User: The target is a TlpA family protein disulfide reductase from Leifsonia, possibly just one domain of it, and the binder is a nanobody.

Target sequence: MPNNKPALFYFFTASCSSCVTGAKSVGAGVAKAGSGVQAVAVDLDPGEPVNIINGFMQDVGNPPLSVVRDDGTLLKRFNVDALGLTMVLDRAGRVVYRGVDPSAAQTAQAIAAAGS

Starting nanobody: QVQLVESGGGLVQAGGSLRLSCAVSGRVSSAADMGWFRQAPGKEREFVATISGITGKTLYADSVKGRFTISRDTAKNMVFLQMNSLKIEDTALYYCAVDSDGKLLTSGRLDVVHYWGQGTQVTVSS

Predicted structure:
């Protein structure tokens, strides 16, 4: 975790329709936290074309999350078991929040707790 | 465009076995749930089995547990249903199903399915 910040991971695919609503909510929560969090949207399908991923991000309003495609490493490391899973880690890398489709308020609260 | 094509249905005597296949064409995420539903004449379409794209875990309807096995071949984009110890009550049109949101494993619900096949008929005779 670079820069000694809390980290947020949001797990999705571009073909997940419920992820549209989830990404908007998580994105709004991340936006409230600003530079106080390193936030990453993790596409669980390593073969998803970049143009499809970009279209999804545009559809959800280009939230302030960097986007990566997972090769299976993060899926295994975090025992990901659902699309829309959101995890927040504190500066020490400890998981302080794990939930599916949190609201913007829940997301912002988790980030704040991780930074305290 | 996603299309699902089932095969392997037919007429079989009670106690027999069949293996259904579903070929998936088009782009389906590796994280998608895949499954089988069935519909007997005059009845609602009902859940049979699903396999999670993310975890590989399976869920079965109580009526088929121990007799049916779902599996998938991700590289070939196929899903299968091995049906053993078939009963007359298993007679139905069997549908392949895909849920791109990964909700099928937890619910078995029709309304989470994004794509349906045309169905393959299984007829079990006495």

Where does the nanobody sit?

Expert: It covers the target's Ser15 and Cys16, the adjoining helix residues Ser17 and Ser18, and loops around Asp45 and Leu83. Numbering runs sequentially along each chain, without an antibody scheme. However believable, all structures and binding effects here are computed rather than measured.

User: Each candidate modifies the baseline, the best design so far. In I54T/K103R, CDR2's Ile54 originally lies against target Asp81, Ala82 and Leu83, while CDR3's Lys103 grazes target Ser18 and Asp101. Is this a downgrade?

Expert: Yes, a large predicted downgrade, with no reliable binding pose. Threonine may offer that loop too little hydrophobic surface, but the two mutations cannot be judged separately.

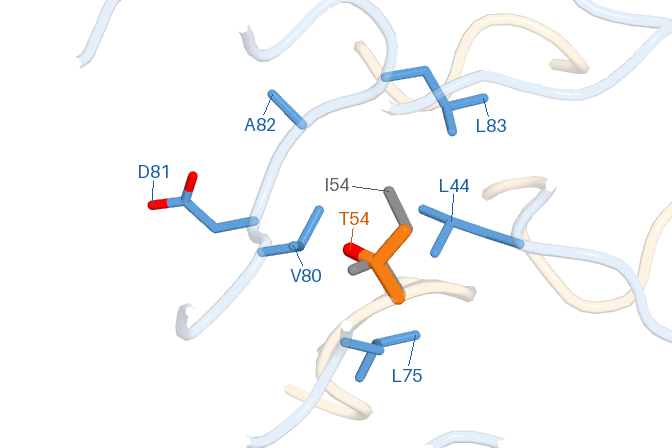
I54T near target Asp81, Ala82 and Leu83, with the old side chain gray, the new one orange and target residues blue. Each close-up shows one of several predicted models, with close polar atoms joined by dashes; the text follows the consensus of the predictions, so the two can differ.

User: CDR3's Gly102 just brushes target Leu83. Describe how G102Y binds compared with the baseline.

Expert: It is predicted to bind far more weakly, and its placement becomes uncertain. The aromatic ring probably needs more room than this spot allows.

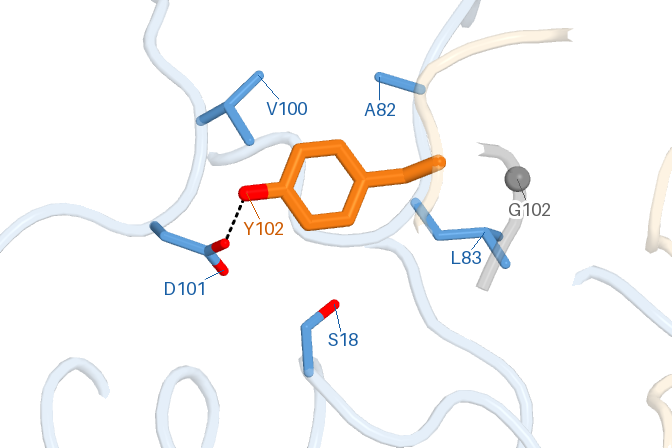
G102Y near target Ser18, Leu83 and Asp101.

User: CDR2's Thr55 rests on target Asp81. Does T55V bring stronger binding?

Expert: No, predicted binding weakens. Valine still touches Asp81, but it replaces a hydroxyl with a methyl, which may suit an acidic neighbor less well.

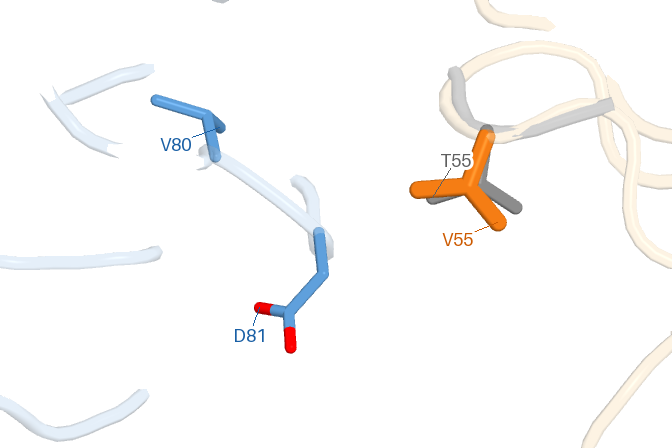
T55V beside target Val80 and Asp81.

User: CDR1's Arg27 forms a salt bridge with target Asp45 and a hydrogen bond to the target's Gly47 backbone, while Gly102 skims Leu83. Should R27Y/G102Y count as a downgrade?

Expert: Yes, a steep one in the predictions, leaving no dependable pose. Tyrosine cannot form that salt bridge, but G102Y alone already fares very poorly, so the effect of R27Y is unknown.

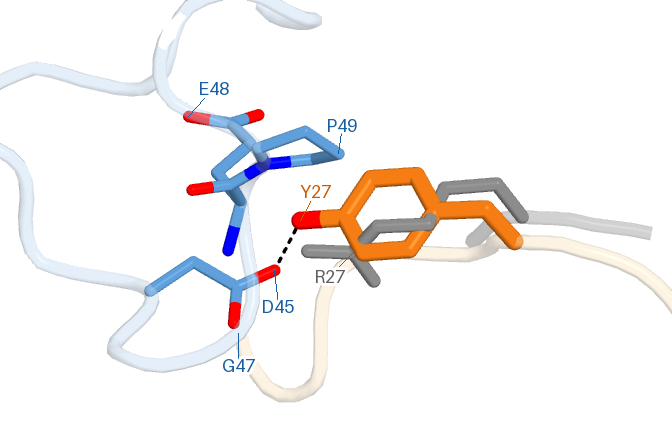
R27Y near target Asp45, Gly47 and Pro49.

User: CDR1's Ser29 lightly touches target Thr13, Ser15 and Asp45. How does S29E compare?

Expert: Its expected binding is much weaker, with no convincing pose. Glutamate likely crowds this spot and brings negative charge too close to Asp45.

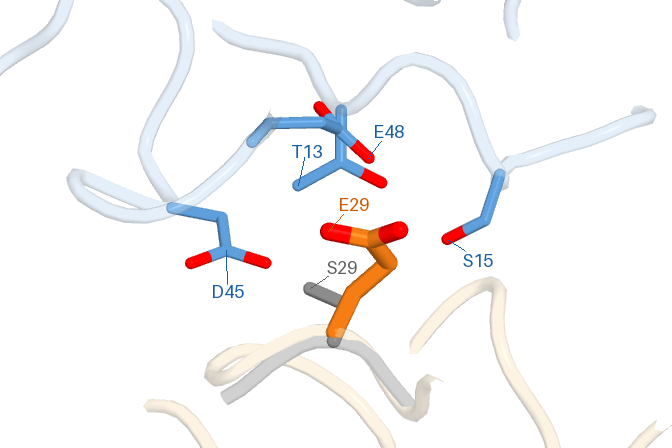
S29E laid onto the earlier design's pose, near target Thr13, Ser15, Asp45 and Glu48.

User: CDR1's Ala31 sits against target Leu83. Does A31G strengthen binding?

Expert: No, modelled binding drops sharply, and the nanobody has no clear placement. Glycine removes the side chain and adds flexibility, either of which could loosen CDR1's hold.

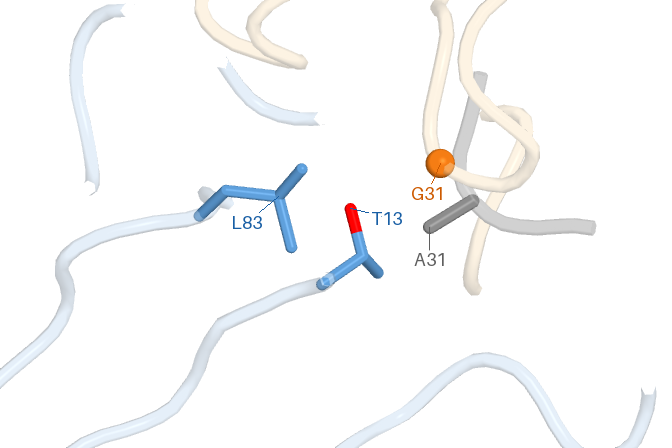
A31G near target Thr13 and Leu83.

User: G102A changes the glycine that brushes target Leu83. Is it a downgrade?

Expert: No, it is a predicted upgrade and becomes the baseline. Ala102 now packs against Leu83. A methyl seems to fill a gap too small for tyrosine, and may also steady the loop.

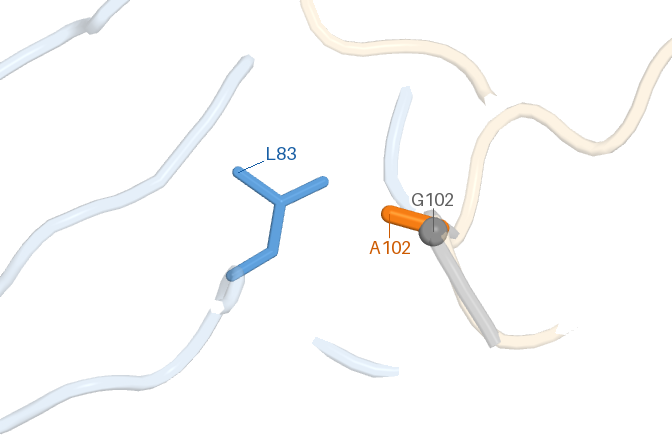
G102A beside target Leu83.

User: CDR3's Arg109 has no consistent contact with the target. Describe how R109E binds.

Expert: It is expected to bind about as the baseline does, so it is not carried forward. Glutamate makes no lasting contact either, which probably explains why reversing the charge matters little.

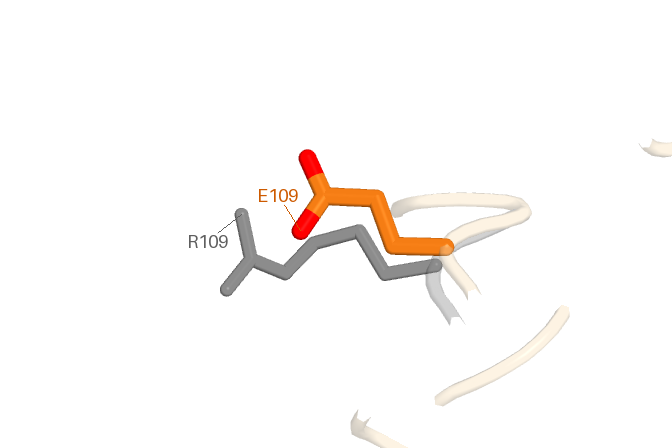
R109E, with no target residue close enough to draw.

User: T55L replaces the threonine resting on target Asp81. Does stronger binding result?

Expert: No, predicted binding is far weaker, without a trustworthy pose. Like valine, leucine lacks the hydroxyl, and its extra bulk may explain the greater loss.

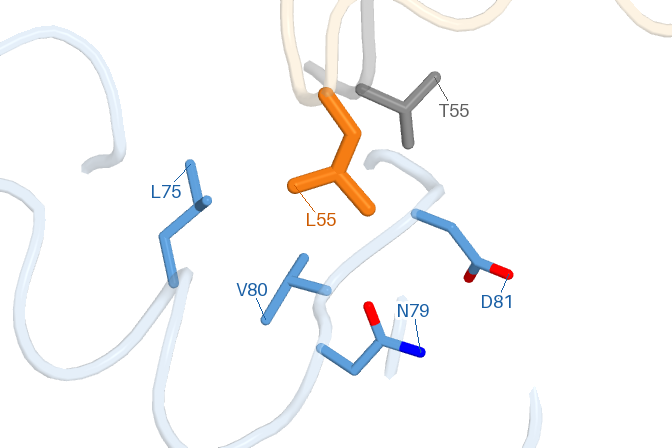
T55L near target Asn79, Val80 and Asp81.

User: The binder's Ala102 packs against target Leu83. Would A102E be a downgrade?

Expert: Yes, a large computed downgrade, and no pose is convincing. A long, charged side chain appears ill suited to a tight spot beside leucine.

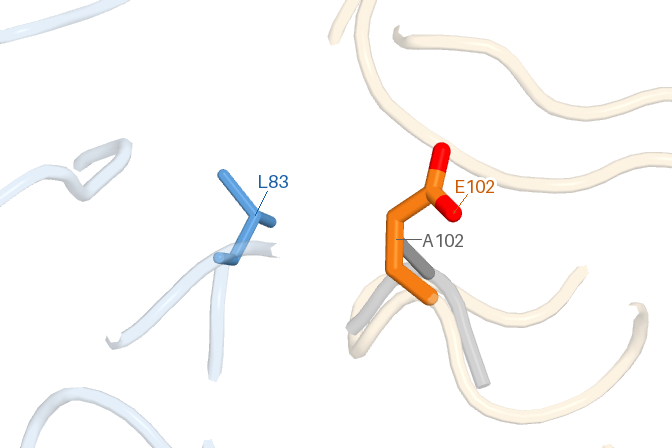
A102E beside target Leu83.

User: CDR3's Asp101 touches target Cys16 and Ser17, and hydrogen-bonds to the backbones and side chains of Ser17 and Ser18. How does D101Q bind by comparison?

Expert: Much more weakly in the predictions, with its placement unresolved. Aspartate probably caps the start of the target helix, where exposed backbone NH groups favor a negative charge. Glutamine is neutral and longer.

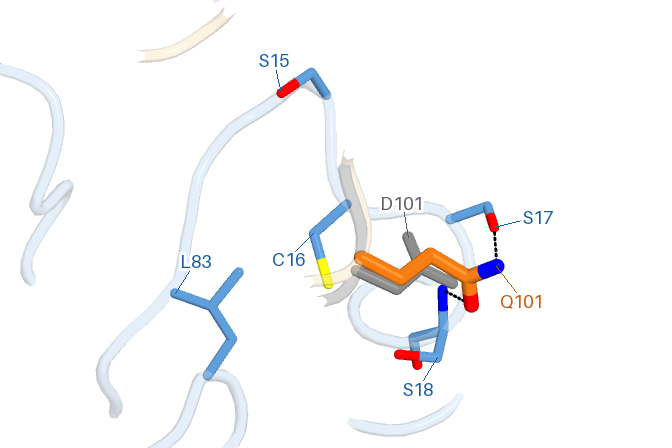
D101Q near target Cys16, Ser17 and Ser18.

User: In this baseline, the binder's Ser29 lies against target Thr13. Does S29T bring stronger binding?

Expert: No, predicted binding roughly matches the baseline, so serine stays. Thr29 hydrogen-bonds to target Asp45, suggesting that another small hydroxyl side chain fits without offering a net gain.

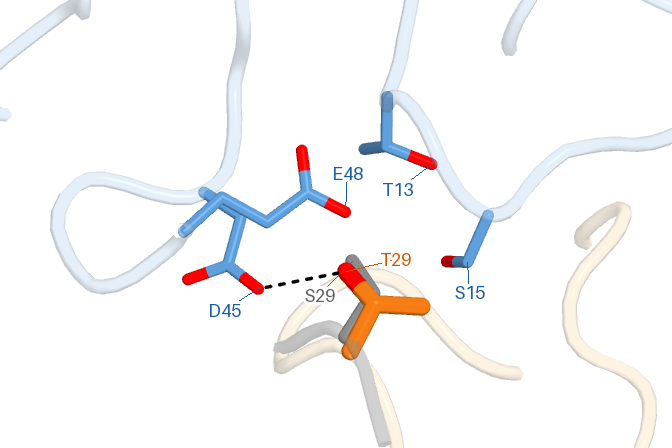
S29T near target Thr13, Ser15 and Asp45.

User: D101H replaces the binder aspartate that touches target Cys16 and bonds to Ser17 and Ser18. Is that a downgrade?

Expert: Yes, a severe predicted downgrade, with no reliable pose. Histidine, like glutamine, lacks the compact carboxylate that this helix end seems to need.

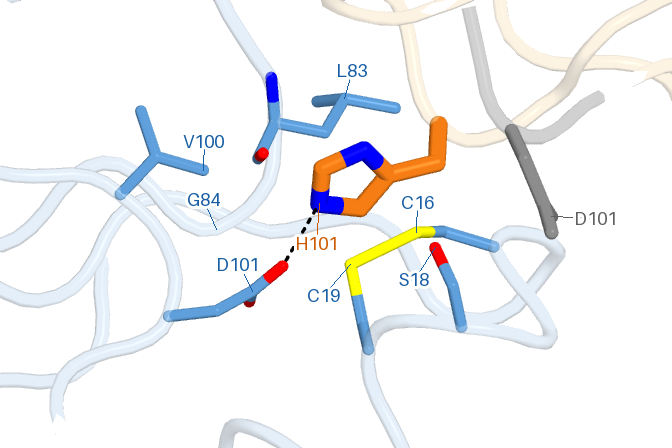
D101H near target Cys16, Ser18 and Leu83.

User: The binder's Ala31 now only grazes target Thr13 and Leu83. Describe how A31R binds.

Expert: It is predicted to bind more tightly and becomes the baseline. Arg31 reaches target Thr13, Leu44, Asp45 and Leu75, and hydrogen-bonds to the Leu44 backbone. Its long chain apparently supplies packing that alanine and glycine cannot, while its positive charge may suit the nearby acid.

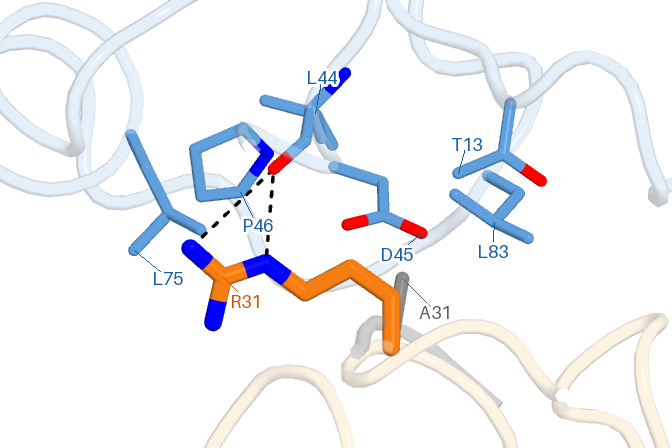
A31R among target Thr13, Leu44, Asp45 and Leu75.

User: With that change, the binder's Ser29 hydrogen-bonds to target Asp45. Does S29L strengthen binding?

Expert: No, modelled binding weakens. Leu29 makes only glancing contact with target Ser15 and Asp45. The binder's Ser100 gains a hydrogen bond to the Ser15 backbone, but that apparently does not make up for losing the small hydroxyl side chain.

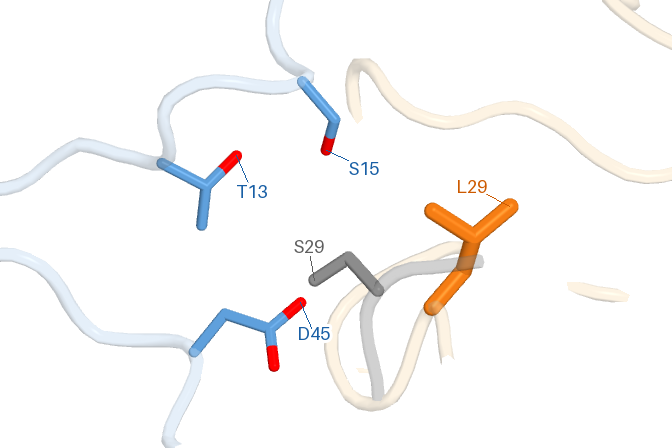
S29L near target Thr13, Ser15 and Asp45.

User: In CDR3, Ser100 rests on target Ser15, while Leu110 has no stable target contact. Should S100L/L110A count as a downgrade?

Expert: No, it is a predicted upgrade and becomes the baseline. Leu100 lightly touches target Thr13, Ser15, Cys16 and Leu83, Ala110 stays out of contact, and the binder's Arg27 gains packing against target Pro49. These contacts do not clearly explain the gain, and neither mutation can be credited alone.

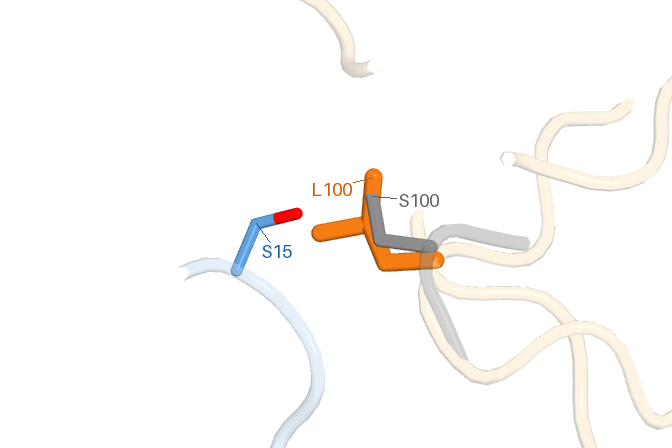
S100L beside target Ser15.

User: Which design comes out best overall?

Expert: The one carrying A31R/S100L/G102A/L110A. It is predicted to bind far better than the starting nanobody, with a confidently modelled interface.

Final sequence: QVQLVESGGGLVQAGGSLRLSCAVSGRVSSRADMGWFRQAPGKEREFVATISGITGKTLYADSVKGRFTISRDTAKNMVFLQMNSLKIEDTALYYCAVDLDAKLLTSGRADVVHYWGQGTQVTVSS

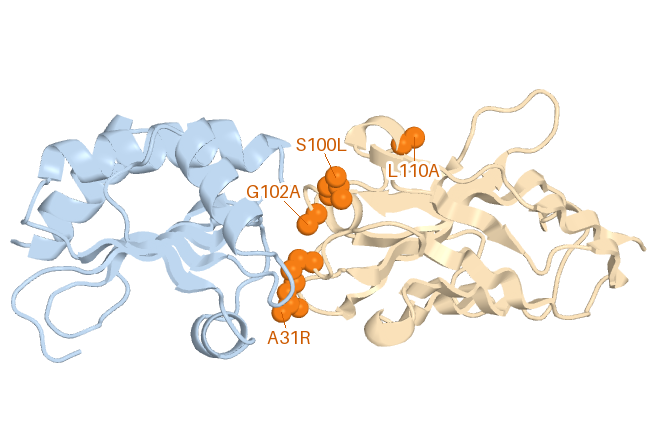
The whole final complex, with the target pale blue, the binder pale orange and side chains that differ from the start as orange spheres.

User: What does this target want from a binder?

Expert: In CDR3, the predictions favor aspartate at 101, bonding to the target's helix at Ser17 and Ser18, and a small nonpolar alanine at 102 against Leu83. Leu100 and Ala110 are supported only as a pair.

In CDR1, they favor arginine at 31, reaching target Thr13, Leu44 and Leu75, and serine or threonine at 29. The binder's Ser29 and Ser30 both hydrogen-bond to target Asp45 in the final model. Arg27 ends up against Pro49, though it is never changed alone.

In CDR2, they favor threonine at 55 beside target Asp81. The hydrophobic Ile54 covers the target's Val80 through Leu83, but it too lacks a separate test.

The predictions argue against bulk or negative charge at binder positions 29 and 102, glycine at 31, purely hydrophobic side chains at 55, and giving up the carboxylate at 101.